The target is a DUF190 domain-containing protein from Streptomyces.

Target sequence: MSFHTREAVRLTVMLDDTDTWHHKPMCSEIVHRAHRAGLAGASIFHGMEGFGGRQVVHTTRLLSMADDLPVAVVVVDTEEHVEAFLPRLEELGIEGLITVEPVRVVCFGDERAPER

Starting minibinder sequence: ESRAVRRARAALEFHPQNPPGVVHIALLRIASAEEAEAVRRAVEEYVRRHAAEGLEAELRLSEDGTRLNVIMRRRPRR

Computed backbone of the complex, before any changes:
């Protein structure tokens, strides 16, 4: 059996790596809240290179603490779960950028999808 | 020019890289009603200049007035 797909959304929260929540990294708090909300998972990605505005930032300039240094927290889950999670993010007062985009999740398995 | 206005403009200039059907939201901290108004004017001007590209934006101010969300999407062309 090859694979099955299902519809989902990808939530991406982009913020500065210097943002904090009660003296801890904001990105870590987002992951903790995603875990408490029962989301399927959350991953933190630290950017090596930022692009926000005019041009690509030099790698050495990332060490100079530019405002555009991105951190991304990525969650893939159902639209319903992501929509229910957005208020938990709003409570944090995050400054940054959020995207929600439709995706198709590919699932490889030994059996056909369960009957509904 | 305030930091919030700069961040809003940067987020607006980012939208052409997202396909239609993607929603993106700039989350801004603002210090005053004047700053919120400056952001609104900058967003409305940018949207007006890029209306032919299908850019749409909505602004939502928090109840305590300290946060402003700029919700952006690109309307698909037929």

Every structure and binding verdict here comes from a computed prediction, not a measurement.

## Mutant 1: L27→F

Problem: Binder L27, on strand 1, rests against target I94, E95, G96 and I98, and its backbone hydrogen-bonds to that of G96. How does L27→F rate as a change to binding?

Solution: Harmful, the prediction says. The mutant has no reliable placement on the target, so its contacts are unknown, but the rigid ring may fit poorly in leucine's space. The starting design remains the parent sequence, the best so far and the basis for further swaps.

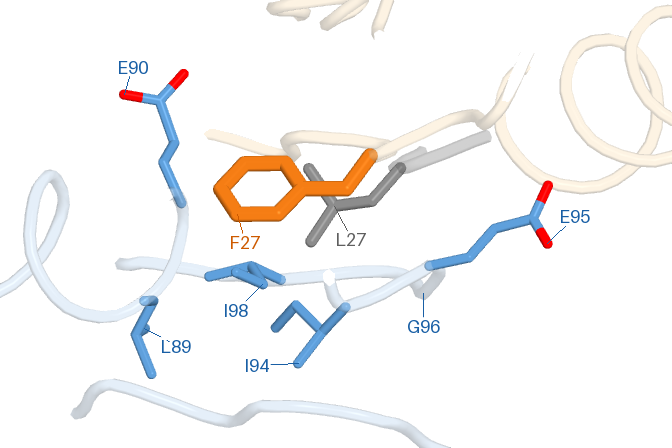
L27→F beside target I94, G96 and I98, with the old side chain gray, the new one orange and target residues blue. These views use one predicted model apiece and draw its polar contacts as dashes; the text follows the consensus of the predictions, so the two can differ.

## Mutant 2: F14→Y + L27→F

Problem: Binder F14, on helix 1, grazes target L97, while binder L27 lies against I94 and I98. Tighter or looser binding after F14→Y + L27→F?

Solution: Looser, as modelled, and the pair is dropped. No trustworthy pose emerges. L27→F loses ground alone, so the effect of tyrosine's added hydroxyl is unclear.

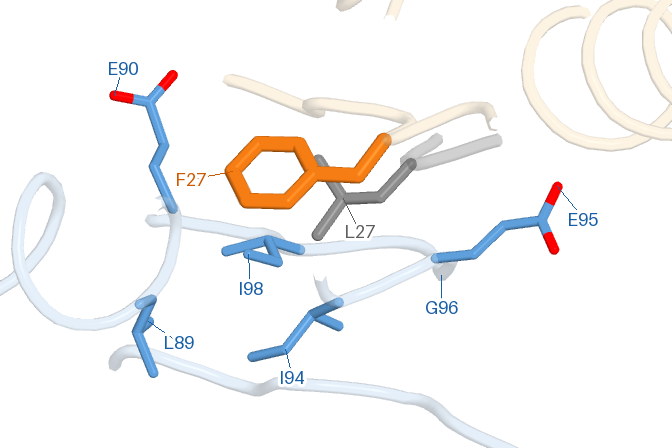
The L27→F swap among target E90, I94, E95 and I98.

## Mutant 3: L27→F + L28→Y

Problem: On binder strand 1, L27 contacts target I94 and I98, while L28 only brushes target E95. Does L27→F + L28→Y weaken or strengthen the association?

Solution: It is predicted to weaken it greatly, and neither swap is kept. The contacts are unresolved, but the loss exceeds that of L27→F alone, suggesting that a second bulky ring further disturbs the strand.

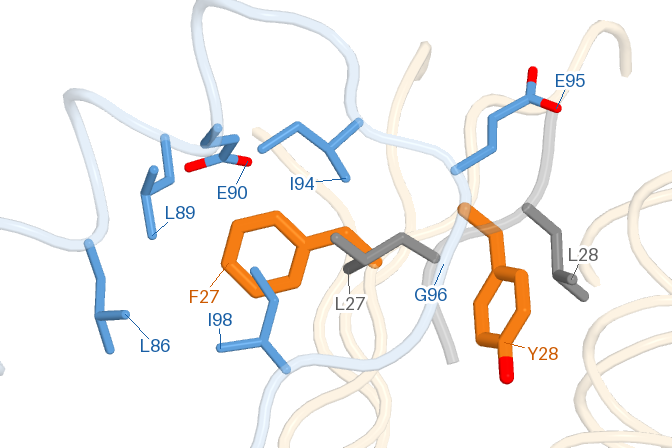
L27→F + L28→Y with target I94, E95, G96 and I98.

## Mutant 4: R7→E

Problem: Binder R7, on helix 1, forms salt bridges with target D16 and E95 and leans on E95. Is complex formation favoured or disfavoured by R7→E?

Solution: Strongly disfavoured in the prediction, so R7 stays. The binder finds no dependable position, probably because glutamate turns attraction to these acidic residues into repulsion.

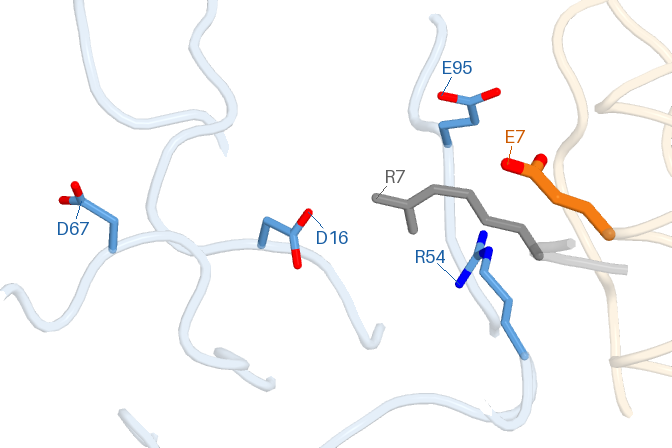
R7→E near target D16, R54, D67 and E95.

## Mutant 5: R29→Q

Problem: Binder R29, on strand 1, makes salt bridges with target D19 and E95 and a hydrogen bond to the G93 backbone. It also lies against E95 and bonds to it through its own backbone. How does R29→Q rate?

Solution: It is expected to harm binding, and R29 is retained. The bound arrangement is uncertain. Glutamine can still hydrogen-bond, so the likely cost is losing arginine's charge and reach.

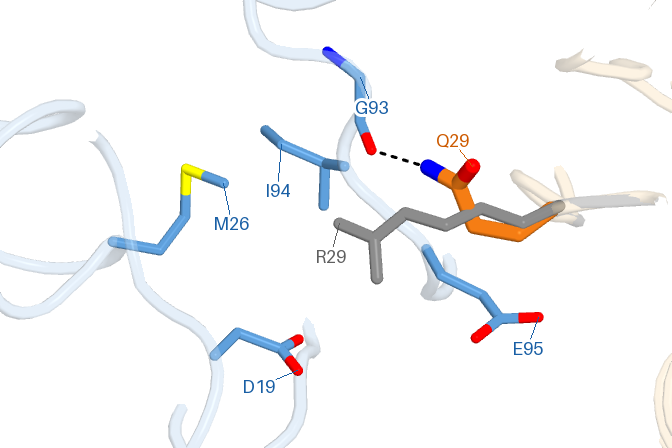
R29→Q beside target D19, G93 and E95.

## Mutant 6: Q17→F + N69→H

Problem: Binder Q17, on helix 1, has no consistent target contact, and N69, on strand 3, just reaches target E90. Tighter or looser after Q17→F + N69→H?

Solution: Much looser, by computation, and the parent sequence stands. There is no convincing pose, and the sparse original contacts neither explain the loss nor show which swap causes it.

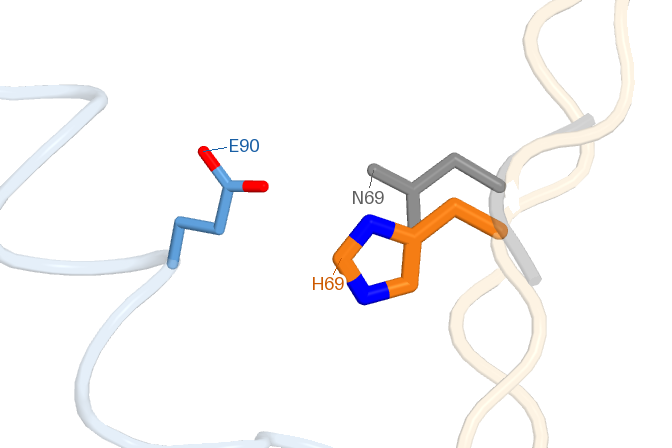
The N69→H swap next to target E90.

## Mutant 7: L27→S + R29→P

Problem: On binder strand 1, L27 nestles against target I94 and I98, and R29 pairs with target D19 and E95. Does L27→S + R29→P weaken or strengthen the association?

Solution: It sharply weakens the predicted association, and both swaps are discarded. With no reliable complex, the reasons are inferred: serine gives up hydrophobic bulk, while proline removes a positive charge and a backbone hydrogen-bond donor.

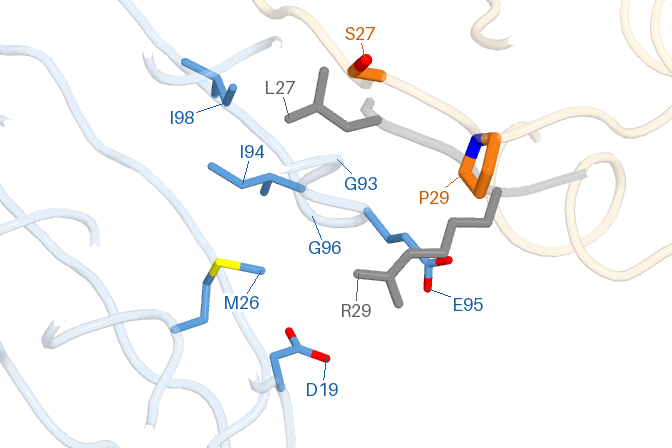
L27→S + R29→P with target D19, I94, E95 and I98.

## Mutant 8: R67→F

Problem: Binder R67, on strand 3, makes glancing contact with target G93. Is complex formation favoured or disfavoured by R67→F?

Solution: Heavily disfavoured, as computed, so R67 remains. The mutant cannot be placed with confidence, and so light a contact does not explain the loss. Arginine's charge may complement the acidic target surface nearby.

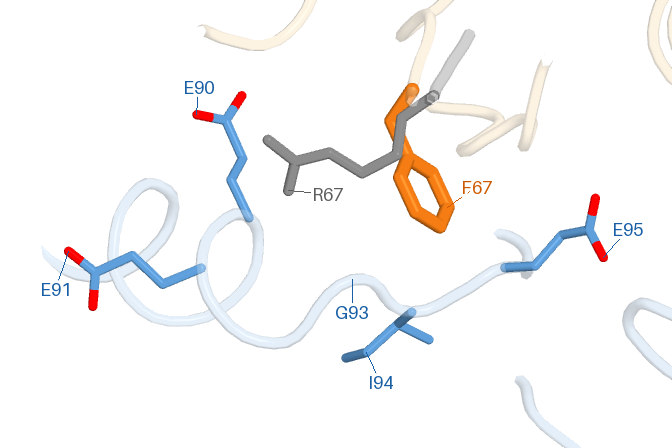
R67→F near target E90, E91, G93 and E95.

## Mutant 9: R3→E

Problem: Binder R3, early in helix 1, forms salt bridges with target D16 and E95. How does R3→E rate as a change to binding?

Solution: Harmful in the prediction, though less so than R7→E, and it is not kept. Its contacts cannot be read reliably, but glutamate probably repels the carboxylates that arginine attracts.

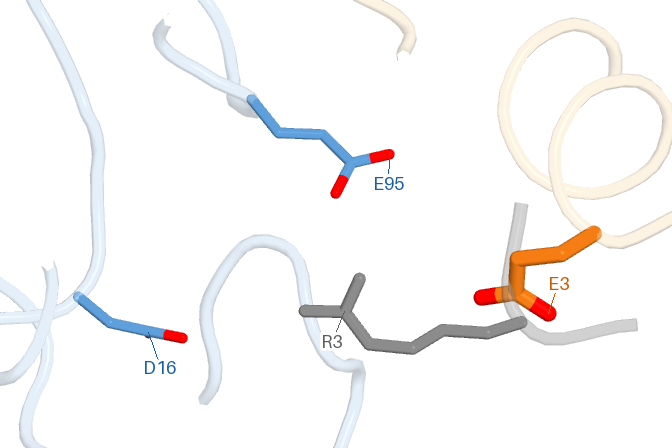
R3→E with target D16 and E95.

## Mutant 10: Q17→V + L27→F

Problem: Binder Q17, on helix 1, lacks a steady target partner, whereas L27, on strand 1, sits against target I94 and I98. Tighter or looser after Q17→V + L27→F?

Solution: Far looser, as predicted, leaving the parent sequence unchanged. No clear pose results. The loss is larger than for L27→F alone, so Q17→V seems to add a cost, perhaps because β-branched valine suits helices less well than glutamine.

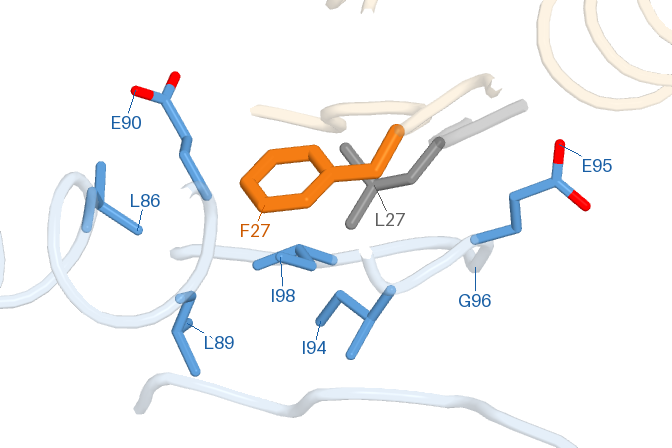
The L27→F swap amid target L86, L89, I94 and I98.

## Mutant 11: L28→Q + N69→M

Problem: Binder L28, on strand 1, skims target E95, and binder N69, on strand 3, skims E90. Does L28→Q + N69→M weaken or strengthen the association?

Solution: It weakens the modelled association, and the pair is set aside. The binder's position is uncertain, and these marginal contacts offer no clear explanation.

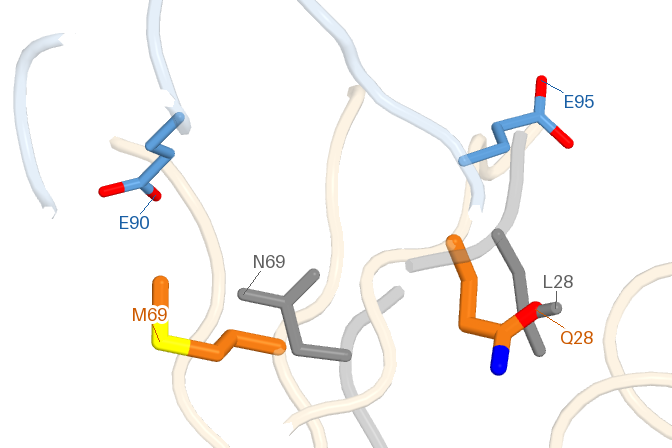
L28→Q + N69→M near target E90 and E95.

## Mutant 12: V23→K

Problem: Binder V23, on strand 1, pairs backbone to backbone with target V100. Is complex formation favoured or disfavoured by V23→K?

Solution: Favoured, according to the prediction, and this mutant becomes the parent sequence. K23 keeps the backbone hydrogen bond and adds a salt bridge to E83 on a target helix. The gain probably comes from lysine's long, charged side chain reaching a partner that valine cannot.

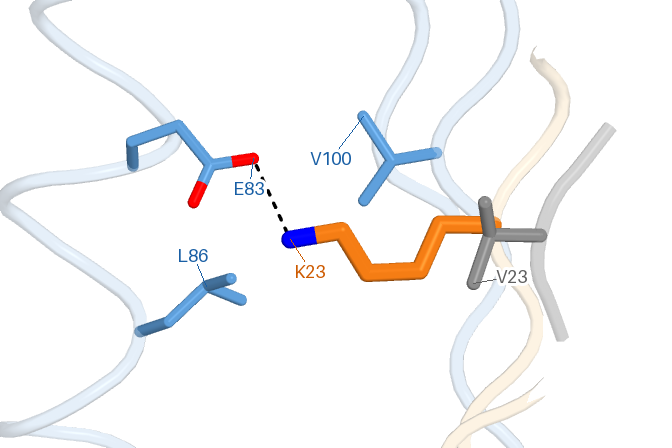
V23→K beside target E83, L86 and V100.

## Mutant 13: L27→S

Problem: In the new parent sequence, binder L27 still contacts target I94, E95, G96 and I98. How does L27→S rate on its own?

Solution: Very harmful to predicted binding, so leucine stays. No dependable complex is found. Serine is probably too small and polar to cover the target's isoleucines. Since phenylalanine also loses, both shape and hydrophobicity seem to matter here.

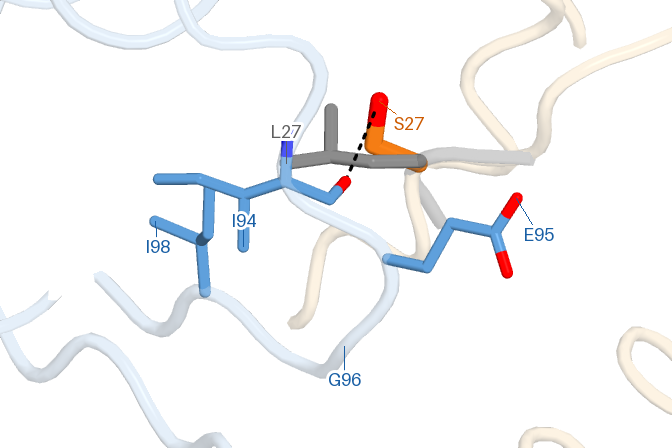
L27→S with target I94, E95, G96 and I98.

## Mutant 14: K23→D

Problem: Binder K23 has a salt bridge to target E83 and a backbone hydrogen bond to V100. Tighter or looser after K23→D?

Solution: Much looser, as modelled, and K23 is kept. The mutant has no reliable pose of its own. Aspartate likely repels E83 and is also a poor strand former, which fits the predicted order of lysine, then valine, then aspartate.

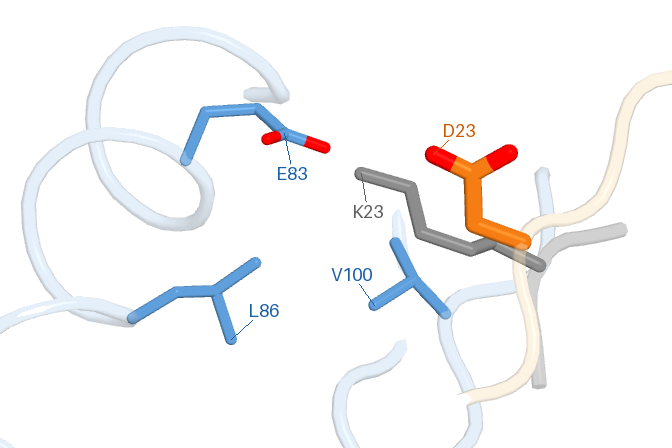
K23→D laid onto the parent sequence's pose, with target E83, L86 and V100.

## Mutant 15: H24→T

Problem: Binder H24, on strand 1, rests on target T99. Does H24→T weaken or strengthen the association?

Solution: It is predicted to strengthen it greatly, and T24 joins K23 in the parent sequence. T24 touches both L97 and T99 of the target. Elsewhere, binder F14 gains contact with T99, while binder R29 loses its backbone hydrogen bond to E95. Compact, β-branched threonine suits strands, so it may steady the pairing and leave room for F14 to approach.

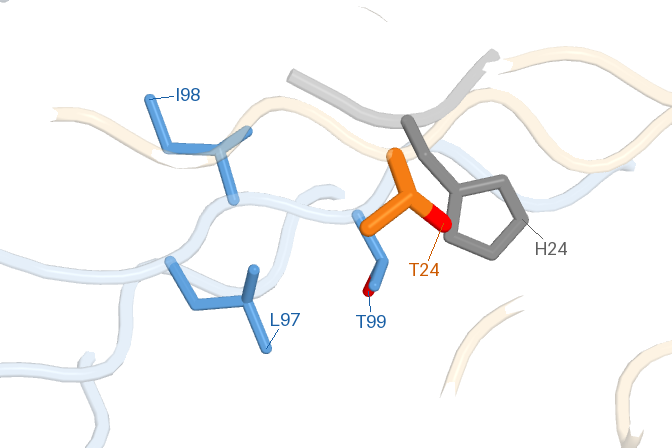
H24→T beside target L97, I98 and T99.

## Mutant 16: E63→R

Problem: Binder E63 sits in a loop with no lasting target contact. Is complex formation favoured or disfavoured by E63→R?

Solution: Neither; predicted formation is about the same, and the swap is not carried forward. R63 finds no steady partner either, suggesting that extra positive charge does little unless it reaches an acidic target residue.

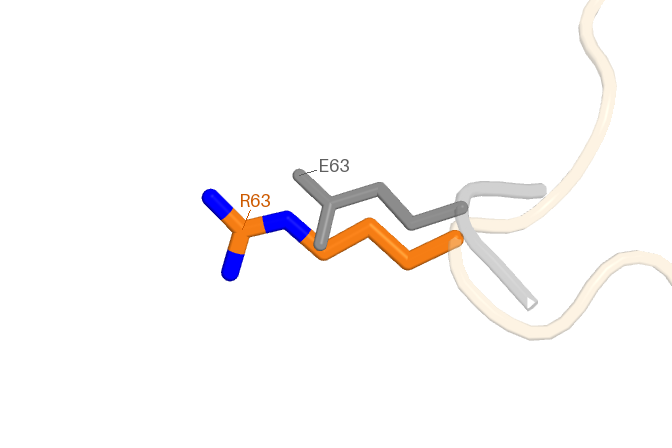
E63→R, with no target residue close enough to be drawn.

## Mutant 17: N18→Q + V22→T

Problem: In the binder loop before strand 1, N18 hydrogen-bonds to target R61 and V22 lies against target E101. How does N18→Q + V22→T rate?

Solution: Beneficial, the prediction says, and both swaps enter the parent sequence. Q18 has no steady target contact, but T22 touches target T99 as well as E101, and binder P19 now meets E101. The loop may settle more snugly against the target strand, though neither swap can be credited alone.

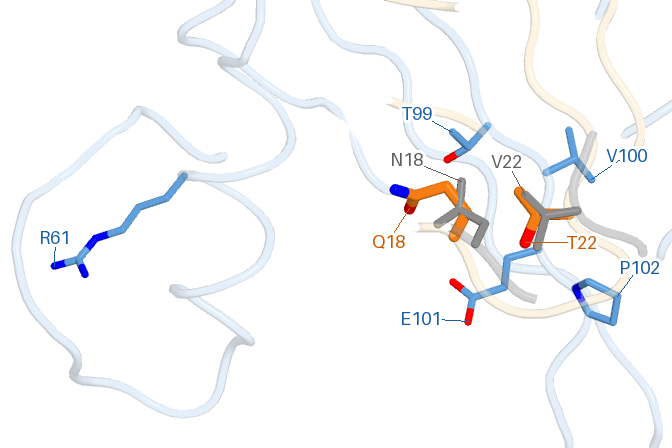
N18→Q + V22→T with target R61, T99 and E101.

## What the target wants

The best design overall is mutant 17, carrying N18→Q + V22→T + V23→K + H24→T. It is predicted to bind far better than the start, with a confidently modelled interface.

Final sequence: ESRAVRRARAALEFHPQQPPGTKTIALLRIASAEEAEAVRRAVEEYVRRHAAEGLEAELRLSEDGTRLNVIMRRRPRR

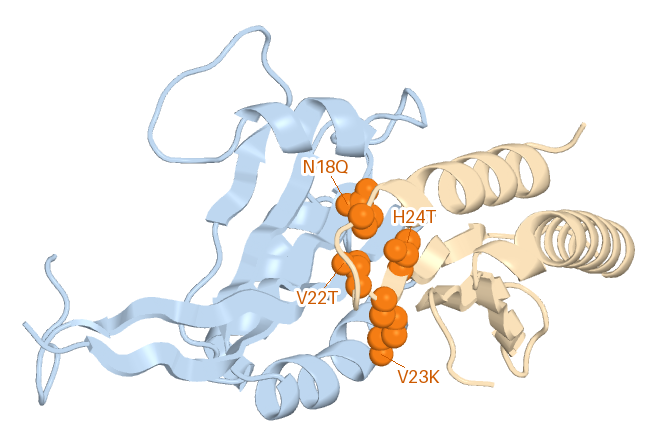
The whole final complex, with the target pale blue, the binder pale orange and side chains that differ from the start as orange spheres.

The predictions favour a binder strand that pairs with the target's, the backbones of binder positions 23, 25 and 27 hydrogen-bonding to target V100, I98 and G96. Along it, they prefer leucine at 27 against target I94 and I98, and compact threonine at 24 against L97 and T99. Binder F14 adds aromatic cover over target M14, L63, L97 and T99. In the binder loop, Q18 and T22 are favoured as a pair, with P19 and T22 resting on target E101.

Around this core, the predictions favour long, positive side chains within reach of target acids. In the final model, binder K23 pairs with target E83, R3 with E95, R7 with D68 and E95, and R29 with D19. Arginine is also preferred to phenylalanine at binder position 67, beside target G93.

In the binder, they disfavour acidic residues at 3, 7 and 23, loss of the arginine at 29, and phenylalanine or serine at 27. Positions 17, 28 and 69 also call for caution despite little target contact: every mutant that changes them is predicted to bind worse, although none of those swaps is tested alone.